Client: The target is an ATP-binding protein, with this sequence: MTQEKITPETKITPHFTYRELTNSATGRRLGLENKPNEQELANIRKTAERLEKIRAWLSKKYGREVSIHVLSCFRSEAVNRAVGGSKTSAHRFGSAADIDAAGISNLQLAKDIIEMRDAGEITFDQLIFEFPERGESGWIHFGCRHHSTERNEIRTATKRGSKDGKTHYPLGLHP

The starting minibinder is: MYTDEEIDALSRELREMYPEYVRVVEEVVRNGGRATRRQRRFLRRYEELMIIFRDAMAGHDPD

Folding the sequences together gives this model.
Amino acid sequence: MTQEKITPETKITPHFTYRELTNSATGRRLGLENKPNEQELANIRKTAERLEKIRAWLSKKYGREVSIHVLSCFRSEAVNRAVGGSKTSAHRFGSAADIDAAGISNLQLAKDIIEMRDAGEITFDQLIFEFPERGESGWIHFGCRHHSTERNEIRTATKRGSKDGKTHYPLGLHP
Amino acid sequence: MYTDEEIDALSRELREMYPEYVRVVEEVVRNGGRATRRQRRFLRRYEELMIIFRDAMAGHDPD
């Protein structure tokens, strides 16, 4: 038996289910399918494996089980278009996750992931500190490139100082 | 697509819920990770609103 059925409750990794990694409020609202193909699912699994490393690191640092909330991971082409995402978004391929962590501020989460990287315990393509001006309703974008060289970039996404209401992405953490 | 007013209202609601969210998380941690039915309902509602907000703010990821 070389294949298993995947259900929404299937654990892709110990703490992350198929439902969590493919959940889309926009997809549900608009009746759009958000189903990864085999290659996209393989990328989702690799992304979730890195999220498991983050979870373990945080749990050790804070002396408790730290839950990571996945706000968005995989977006099908249809879902991605509906939310206005870039055609080349890493979410399209299952290679990014928008997250926060229970009981840890978004700024501290970003700092903790950078500490992990500096310790040689994780890599990423882009770490984006999203919308600090909105407080804890913002999040962290954790982006991977599973099949090519990663940029190792840290950026902040913000509308502060924008005259046209557009988001810009300065390098670094800008709380 | 959400309007700026809808986004602001959702962000405000999440910010207003946040102090209770922190208290509930701390209580659940103190209770060995066990949440009551009311706590689970509250935590799930907060998380669902965060997911909706994330979708509303989508389209801003850089390449």

Consultant: All the structures and binding effects discussed here are computed predictions rather than measurements.

Client: What does M57Q do in the first round?

Consultant: Binder M57 rests against target F131 and W139. With glutamine, predicted affinity decreases. No reliable bound arrangement emerges, so I can only infer that a polar amide suits these aromatic rings less well than methionine does.

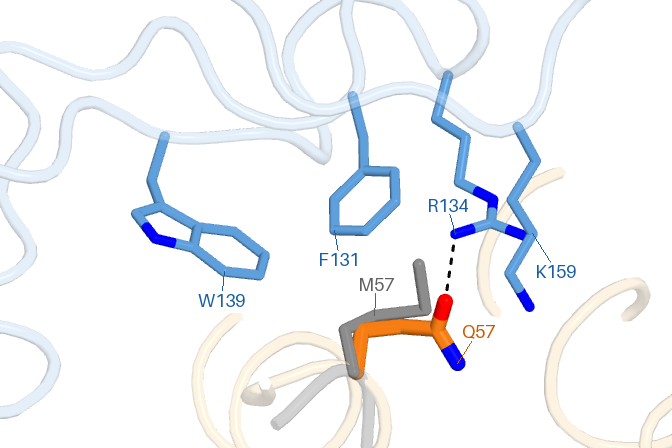
M57Q near target F131 and W139, with the old side chain gray, the new one orange and target residues blue. Throughout, dashed lines are the polar contacts of just the one model drawn; the text goes by what most predictions agree on, which may be fewer bonds.

Client: What about M57H together with D61K?

Consultant: Besides replacing that methionine, this removes binder D61, which forms a salt bridge with target R75 and a backbone hydrogen bond to Y169, but lies near the acidic D98 and E130. The modelled interaction gets much weaker. The binder's placement is uncertain, and neither change can be blamed alone.

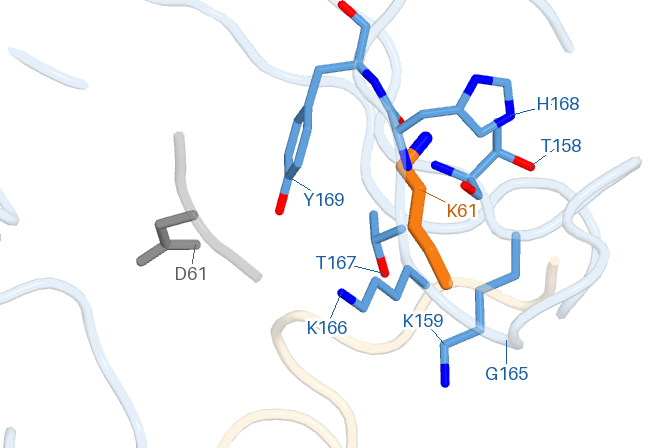
D61K, with the variant laid onto the parent's pose, near target K159, T167 and Y169.

Client: And R15Q?

Consultant: R15, in the binder's first helix, sits near another positive charge, target R134. Predicted affinity increases greatly, and this becomes the parent sequence. Q15 hydrogen-bonds to the backbone of R134, probably replacing repulsion with attraction.

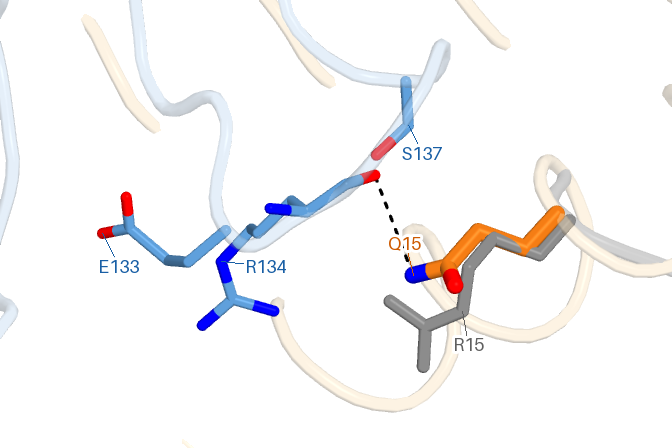
R15Q beside target E133, R134 and S137.

Client: How does H60I fare?

Consultant: H60, ending the binder's second helix, contacts target F131 and hydrogen-bonds to T167 and, through its backbone, Y169. The modelled interaction gets weaker. I60 lies against target W139 instead, which apparently does not repay the lost hydrogen bonds.

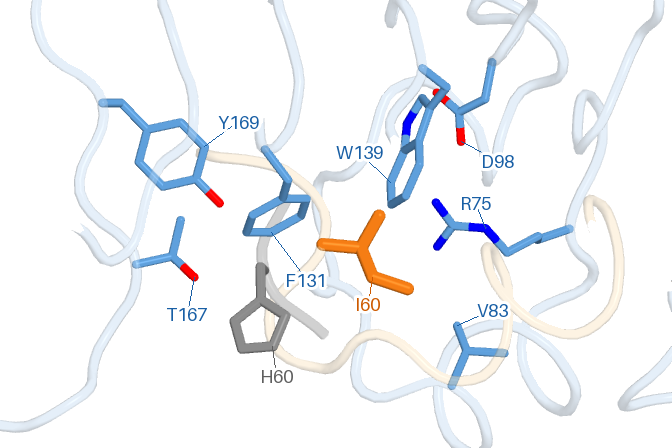
H60I among target F131, W139, T167 and Y169.

Client: And H60L, at the same position?

Consultant: It replaces the same histidine beside target F131, T167 and Y169, and predicted affinity decreases. L60 finds no lasting partner. Both rounds suggest that a purely hydrophobic side chain cannot do this histidine's job.

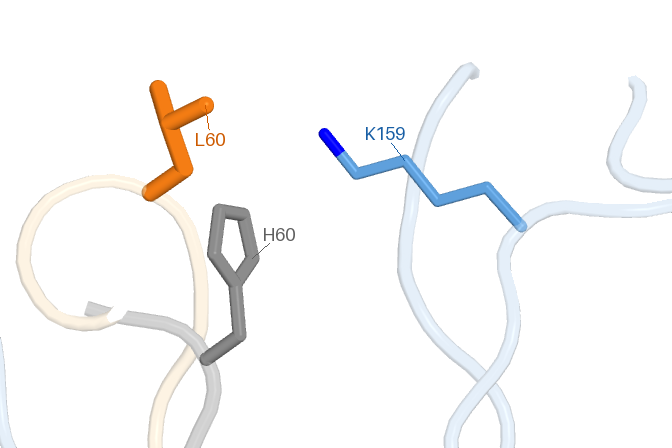
H60L near target K159, with the old binder laid onto the new pose.

Client: What happens with M57Y?

Consultant: The parent's methionine lies against target F131 and W139. Tyrosine makes the modelled interaction weaker. It keeps F131, reaches target K159 and hydrogen-bonds to R134, but leaves W139, while binder D55 and A58 lose target V83. The rigid ring may fit less well than a flexible chain.

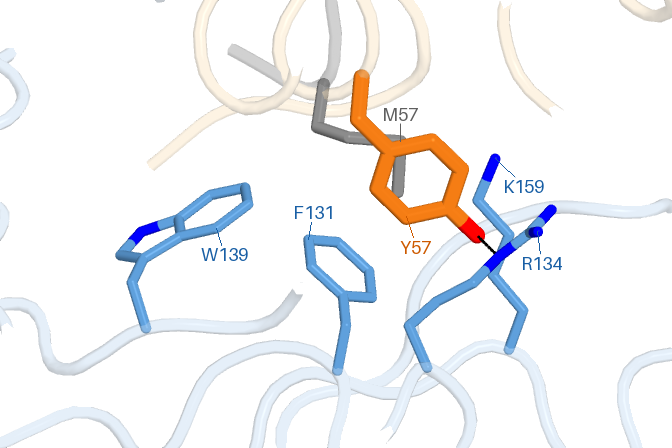
M57Y among target F131, R134, W139 and K159.

Client: How about M50R?

Consultant: M50, in the binder's second helix, touches target L71 and S137. Predicted affinity increases, so R50 joins the parent sequence. Arginine keeps both contacts, adding a salt bridge to target D100 and hydrogen bonds to the backbone of E136, S137 and G138. Its long stem likely stands in for methionine while its charged tip satisfies polar partners.

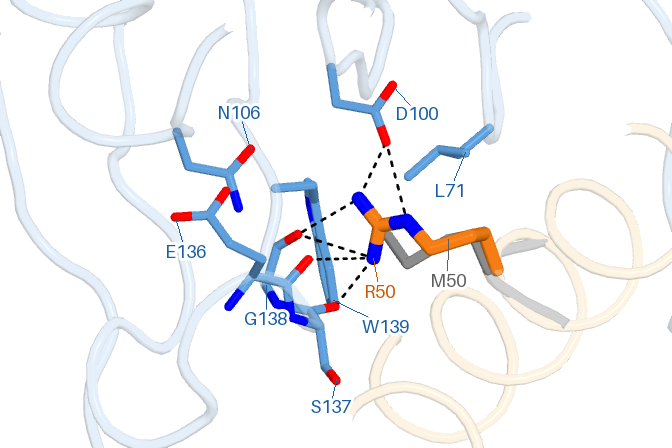
M50R with target L71, D100, E136, S137 and G138.

Client: What if Y2E and V25W come together?

Consultant: Binder Y2, near the chain's start, grazes target R29, and binder V25, in the first helix, meets target A102. The modelled interaction gets weaker. E2 has no stable contact, while W25 adds target S67 and binder V29 loses target R64. The larger ring may displace its neighbour, but the two changes cannot be separated here.

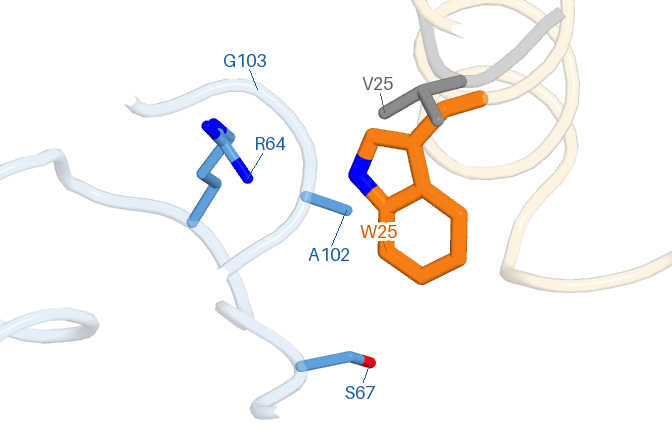
V25W near target R64, S67 and A102.

Client: What does P62W do?

Consultant: P62, in the binder's tail, leans on target I128 and Y169. Predicted affinity is essentially unchanged, and the parent sequence stays. Tryptophan also reaches target Q126 and R155, but that extra surface seems to bring no net benefit.

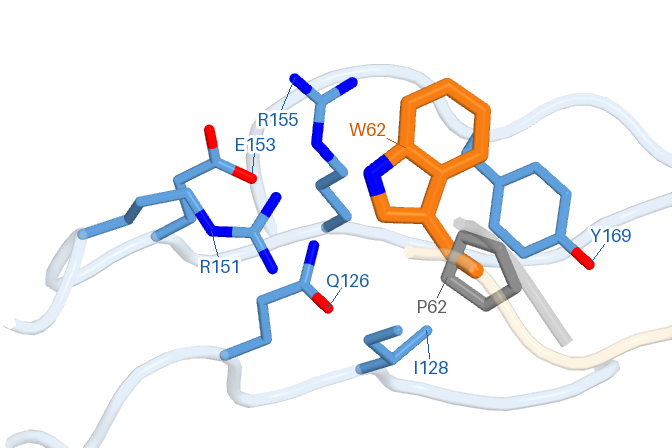
P62W among target Q126, I128, R155 and Y169.

Client: And Y2V on its own?

Consultant: Binder Y2 has only that glancing contact with target R29. Predicted affinity decreases. V2 holds no target residue, and far along the binder, A58 loses target V83 and H60 loses its F131 contact and T167 hydrogen bond. The local contacts do not explain this result.

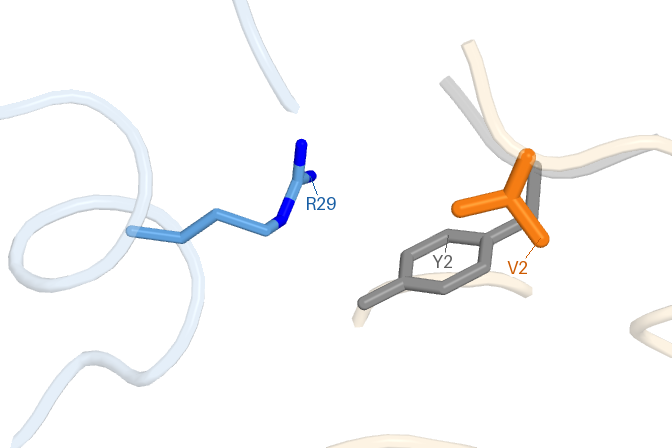
Y2V beside target R29.

Client: How do S11I and Y21M fare as a pair?

Consultant: Both sit in the binder's first helix, where S11 touches target R134 and Y21 brushes target H69, A102 and G103. The modelled interaction gets far weaker. I11 still meets R134, but M21 has no settled partner and binder F53 loses R134. Losing either the small polar serine or the aromatic ring could be responsible.

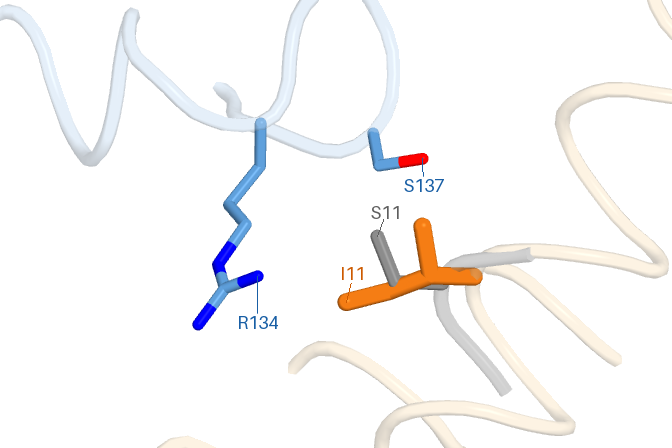
S11I beside target R134 and S137.

Client: What about P62I?

Consultant: Binder P62 still lies against target I128 and Y169. Predicted affinity holds about level, so proline stays. Isoleucine keeps the same partners, suggesting that this position tolerates various nonpolar side chains.

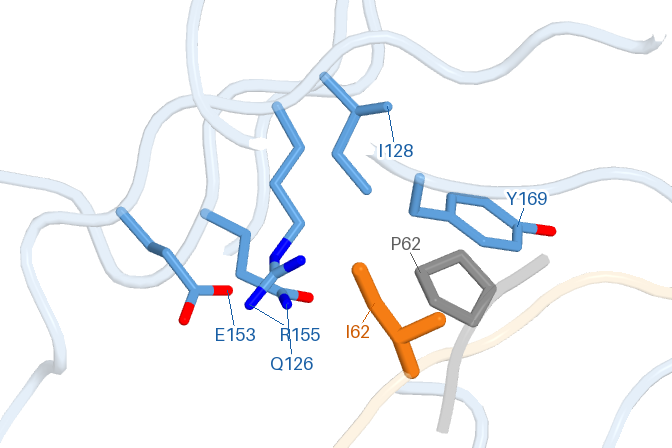
P62I near target I128 and Y169.

Client: And D8S with Y46L?

Consultant: D8, in the binder's first helix, forms a salt bridge with target R134, while Y46, in the second, skims target E136. Predicted affinity decreases sharply. S8 hardly reaches R134, and L46 makes no persistent contact. The lost salt bridge is a plausible cause, though no round isolates it.

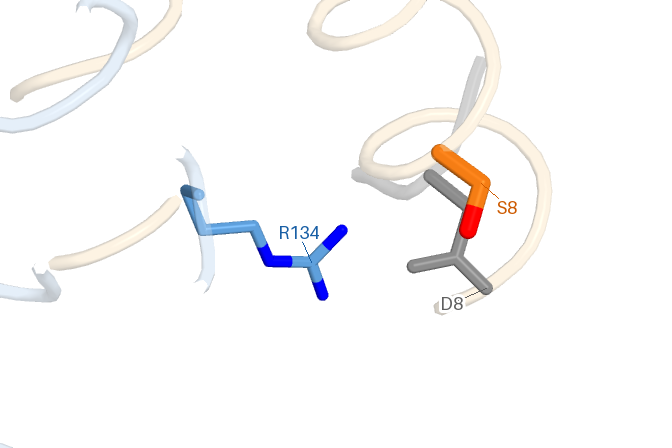
D8S beside target R134.

Client: What comes of L14P plus D55S?

Consultant: L14, in the binder's first helix, touches target S137. D55, in the second, hydrogen-bonds to target T26 and contacts V83. The modelled interaction gets weaker. S55 keeps the T26 bonds but not V83, and P14 loses its contact. Proline may also distort the helix, although either change could contribute.

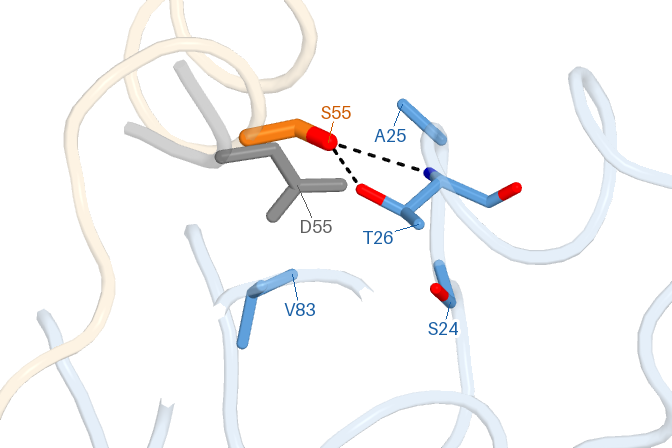
D55S near target A25, T26 and V83.

Client: How about D61S?

Consultant: D61, in the binder's tail, pairs with target R75 but sits close to the negative D98 and E130. Predicted affinity increases, and S61 enters the parent sequence. Serine hydrogen-bonds to target E130 and Y169 and touches F131. Those contacts and the relief of repulsion probably outweigh the lost salt bridge.

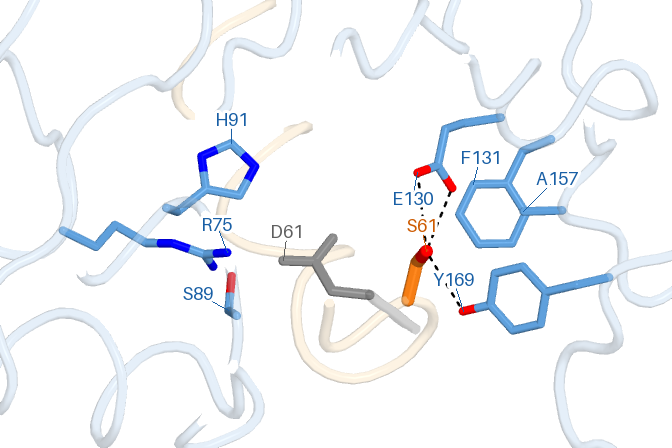
D61S among target R75, E130, F131 and Y169.

Client: What do Y18W and E47R do together?

Consultant: Y18, in the binder's first helix, rests on target E136, and E47, in the second, hydrogen-bonds to target H69. The modelled interaction gets stronger, and both changes are carried forward. W18 spreads across target I104, S105 and E136, whereas R47 only grazes H69. The broader ring may explain the gain, but the credit belongs to the pair.

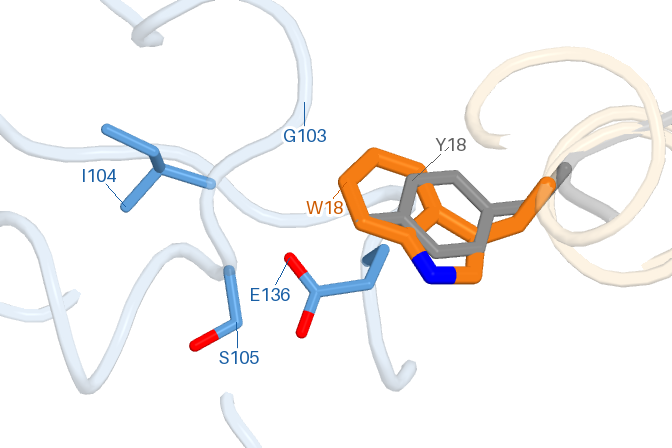
Y18W with target I104, S105 and E136.

Client: And G59P?

Consultant: G59, late in the binder's second helix, shares a backbone hydrogen bond with target V83. Predicted affinity stays about the same, and glycine is retained. Proline lacks that bond and just brushes target V83 and G84, while binder D63 gains target S89. The bond may be dispensable, or its loss offset.

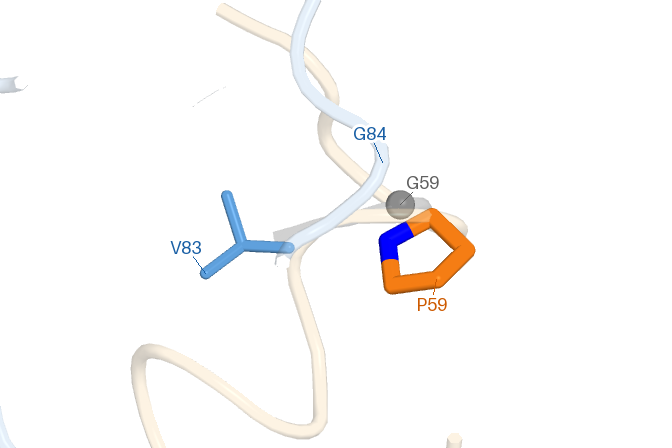
G59P beside target V83 and G84.

Client: What about F53R with M57V?

Consultant: In the binder's second helix, F53 lies against target S137 and W139, and M57 against target F131 and W139. The modelled interaction gets much weaker. V57 keeps both partners, but R53 leaves W139 and brings a positive charge near target R134. Repulsion and lost aromatic packing are likely causes, though the shorter valine may contribute.

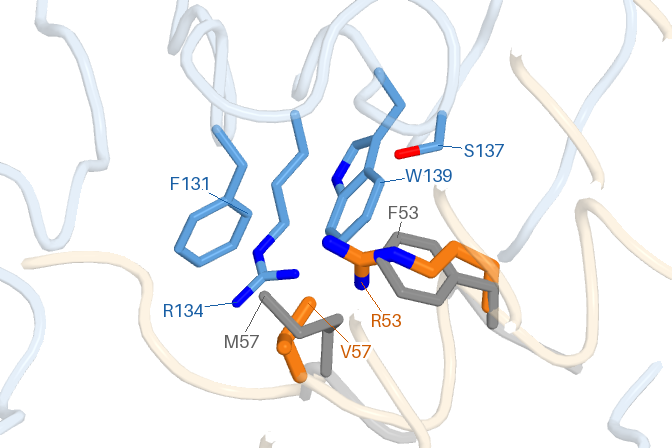
F53R and M57V among target F131, R134, S137 and W139.

Client: How does Y21W fare?

Consultant: Binder Y21 lightly touches target H69, A102 and G103. Predicted affinity shows no real change, so the parent sequence stands. W21 settles against target A101, A102 and G103, but binder W18 loses target I104, perhaps cancelling the gain.

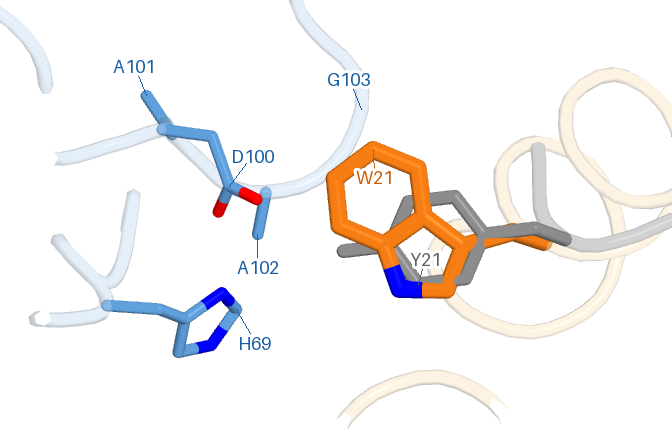
Y21W near target A101, A102 and G103.

Client: Which design comes out best overall?

Consultant: The one carrying R15Q, Y18W, E47R, M50R and D61S, whose predicted affinity is far higher than the starting design's: MYTDEEIDALSRELQEMWPEYVRVVEEVVRNGGRATRRQRRFLRRYRELRIIFRDAMAGHSPD

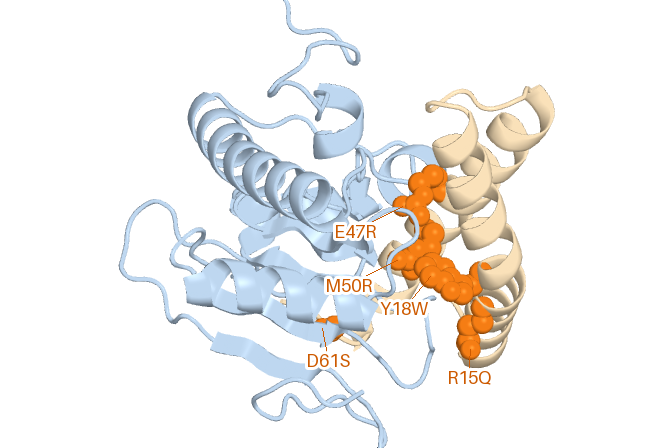
The final complex, with the target pale blue, the binder pale orange and side chains that differ from the start as orange spheres.

Client: So what does this target want from a binder?

Consultant: The predictions favor matching its local charges. On the binder, that means neutral, polar Q15 and probably acidic D8 near target R134, a long basic R50 reaching target D100, and a small hydroxyl at 61 beside target E130.

They also favor flexible, hydrophobic M57 against target F131 and W139, and a hydrogen-bonding histidine at binder position 60. Paired changes give more tentative support to aromatic W18 and F53 and to small, polar S11. Binder R54 and E48 form salt bridges with target D98 and R28 respectively, and binder D55 hydrogen-bonds to target T26, though no round isolates their contributions.

The predictions argue against positive charge near target R134 and, on the binder, against aliphatic residues at 60, glutamine or tyrosine at 57, replacing Y2, and possibly proline within the first helix. Extra bulk at binder positions 21 and 62 adds contacts without increasing predicted affinity.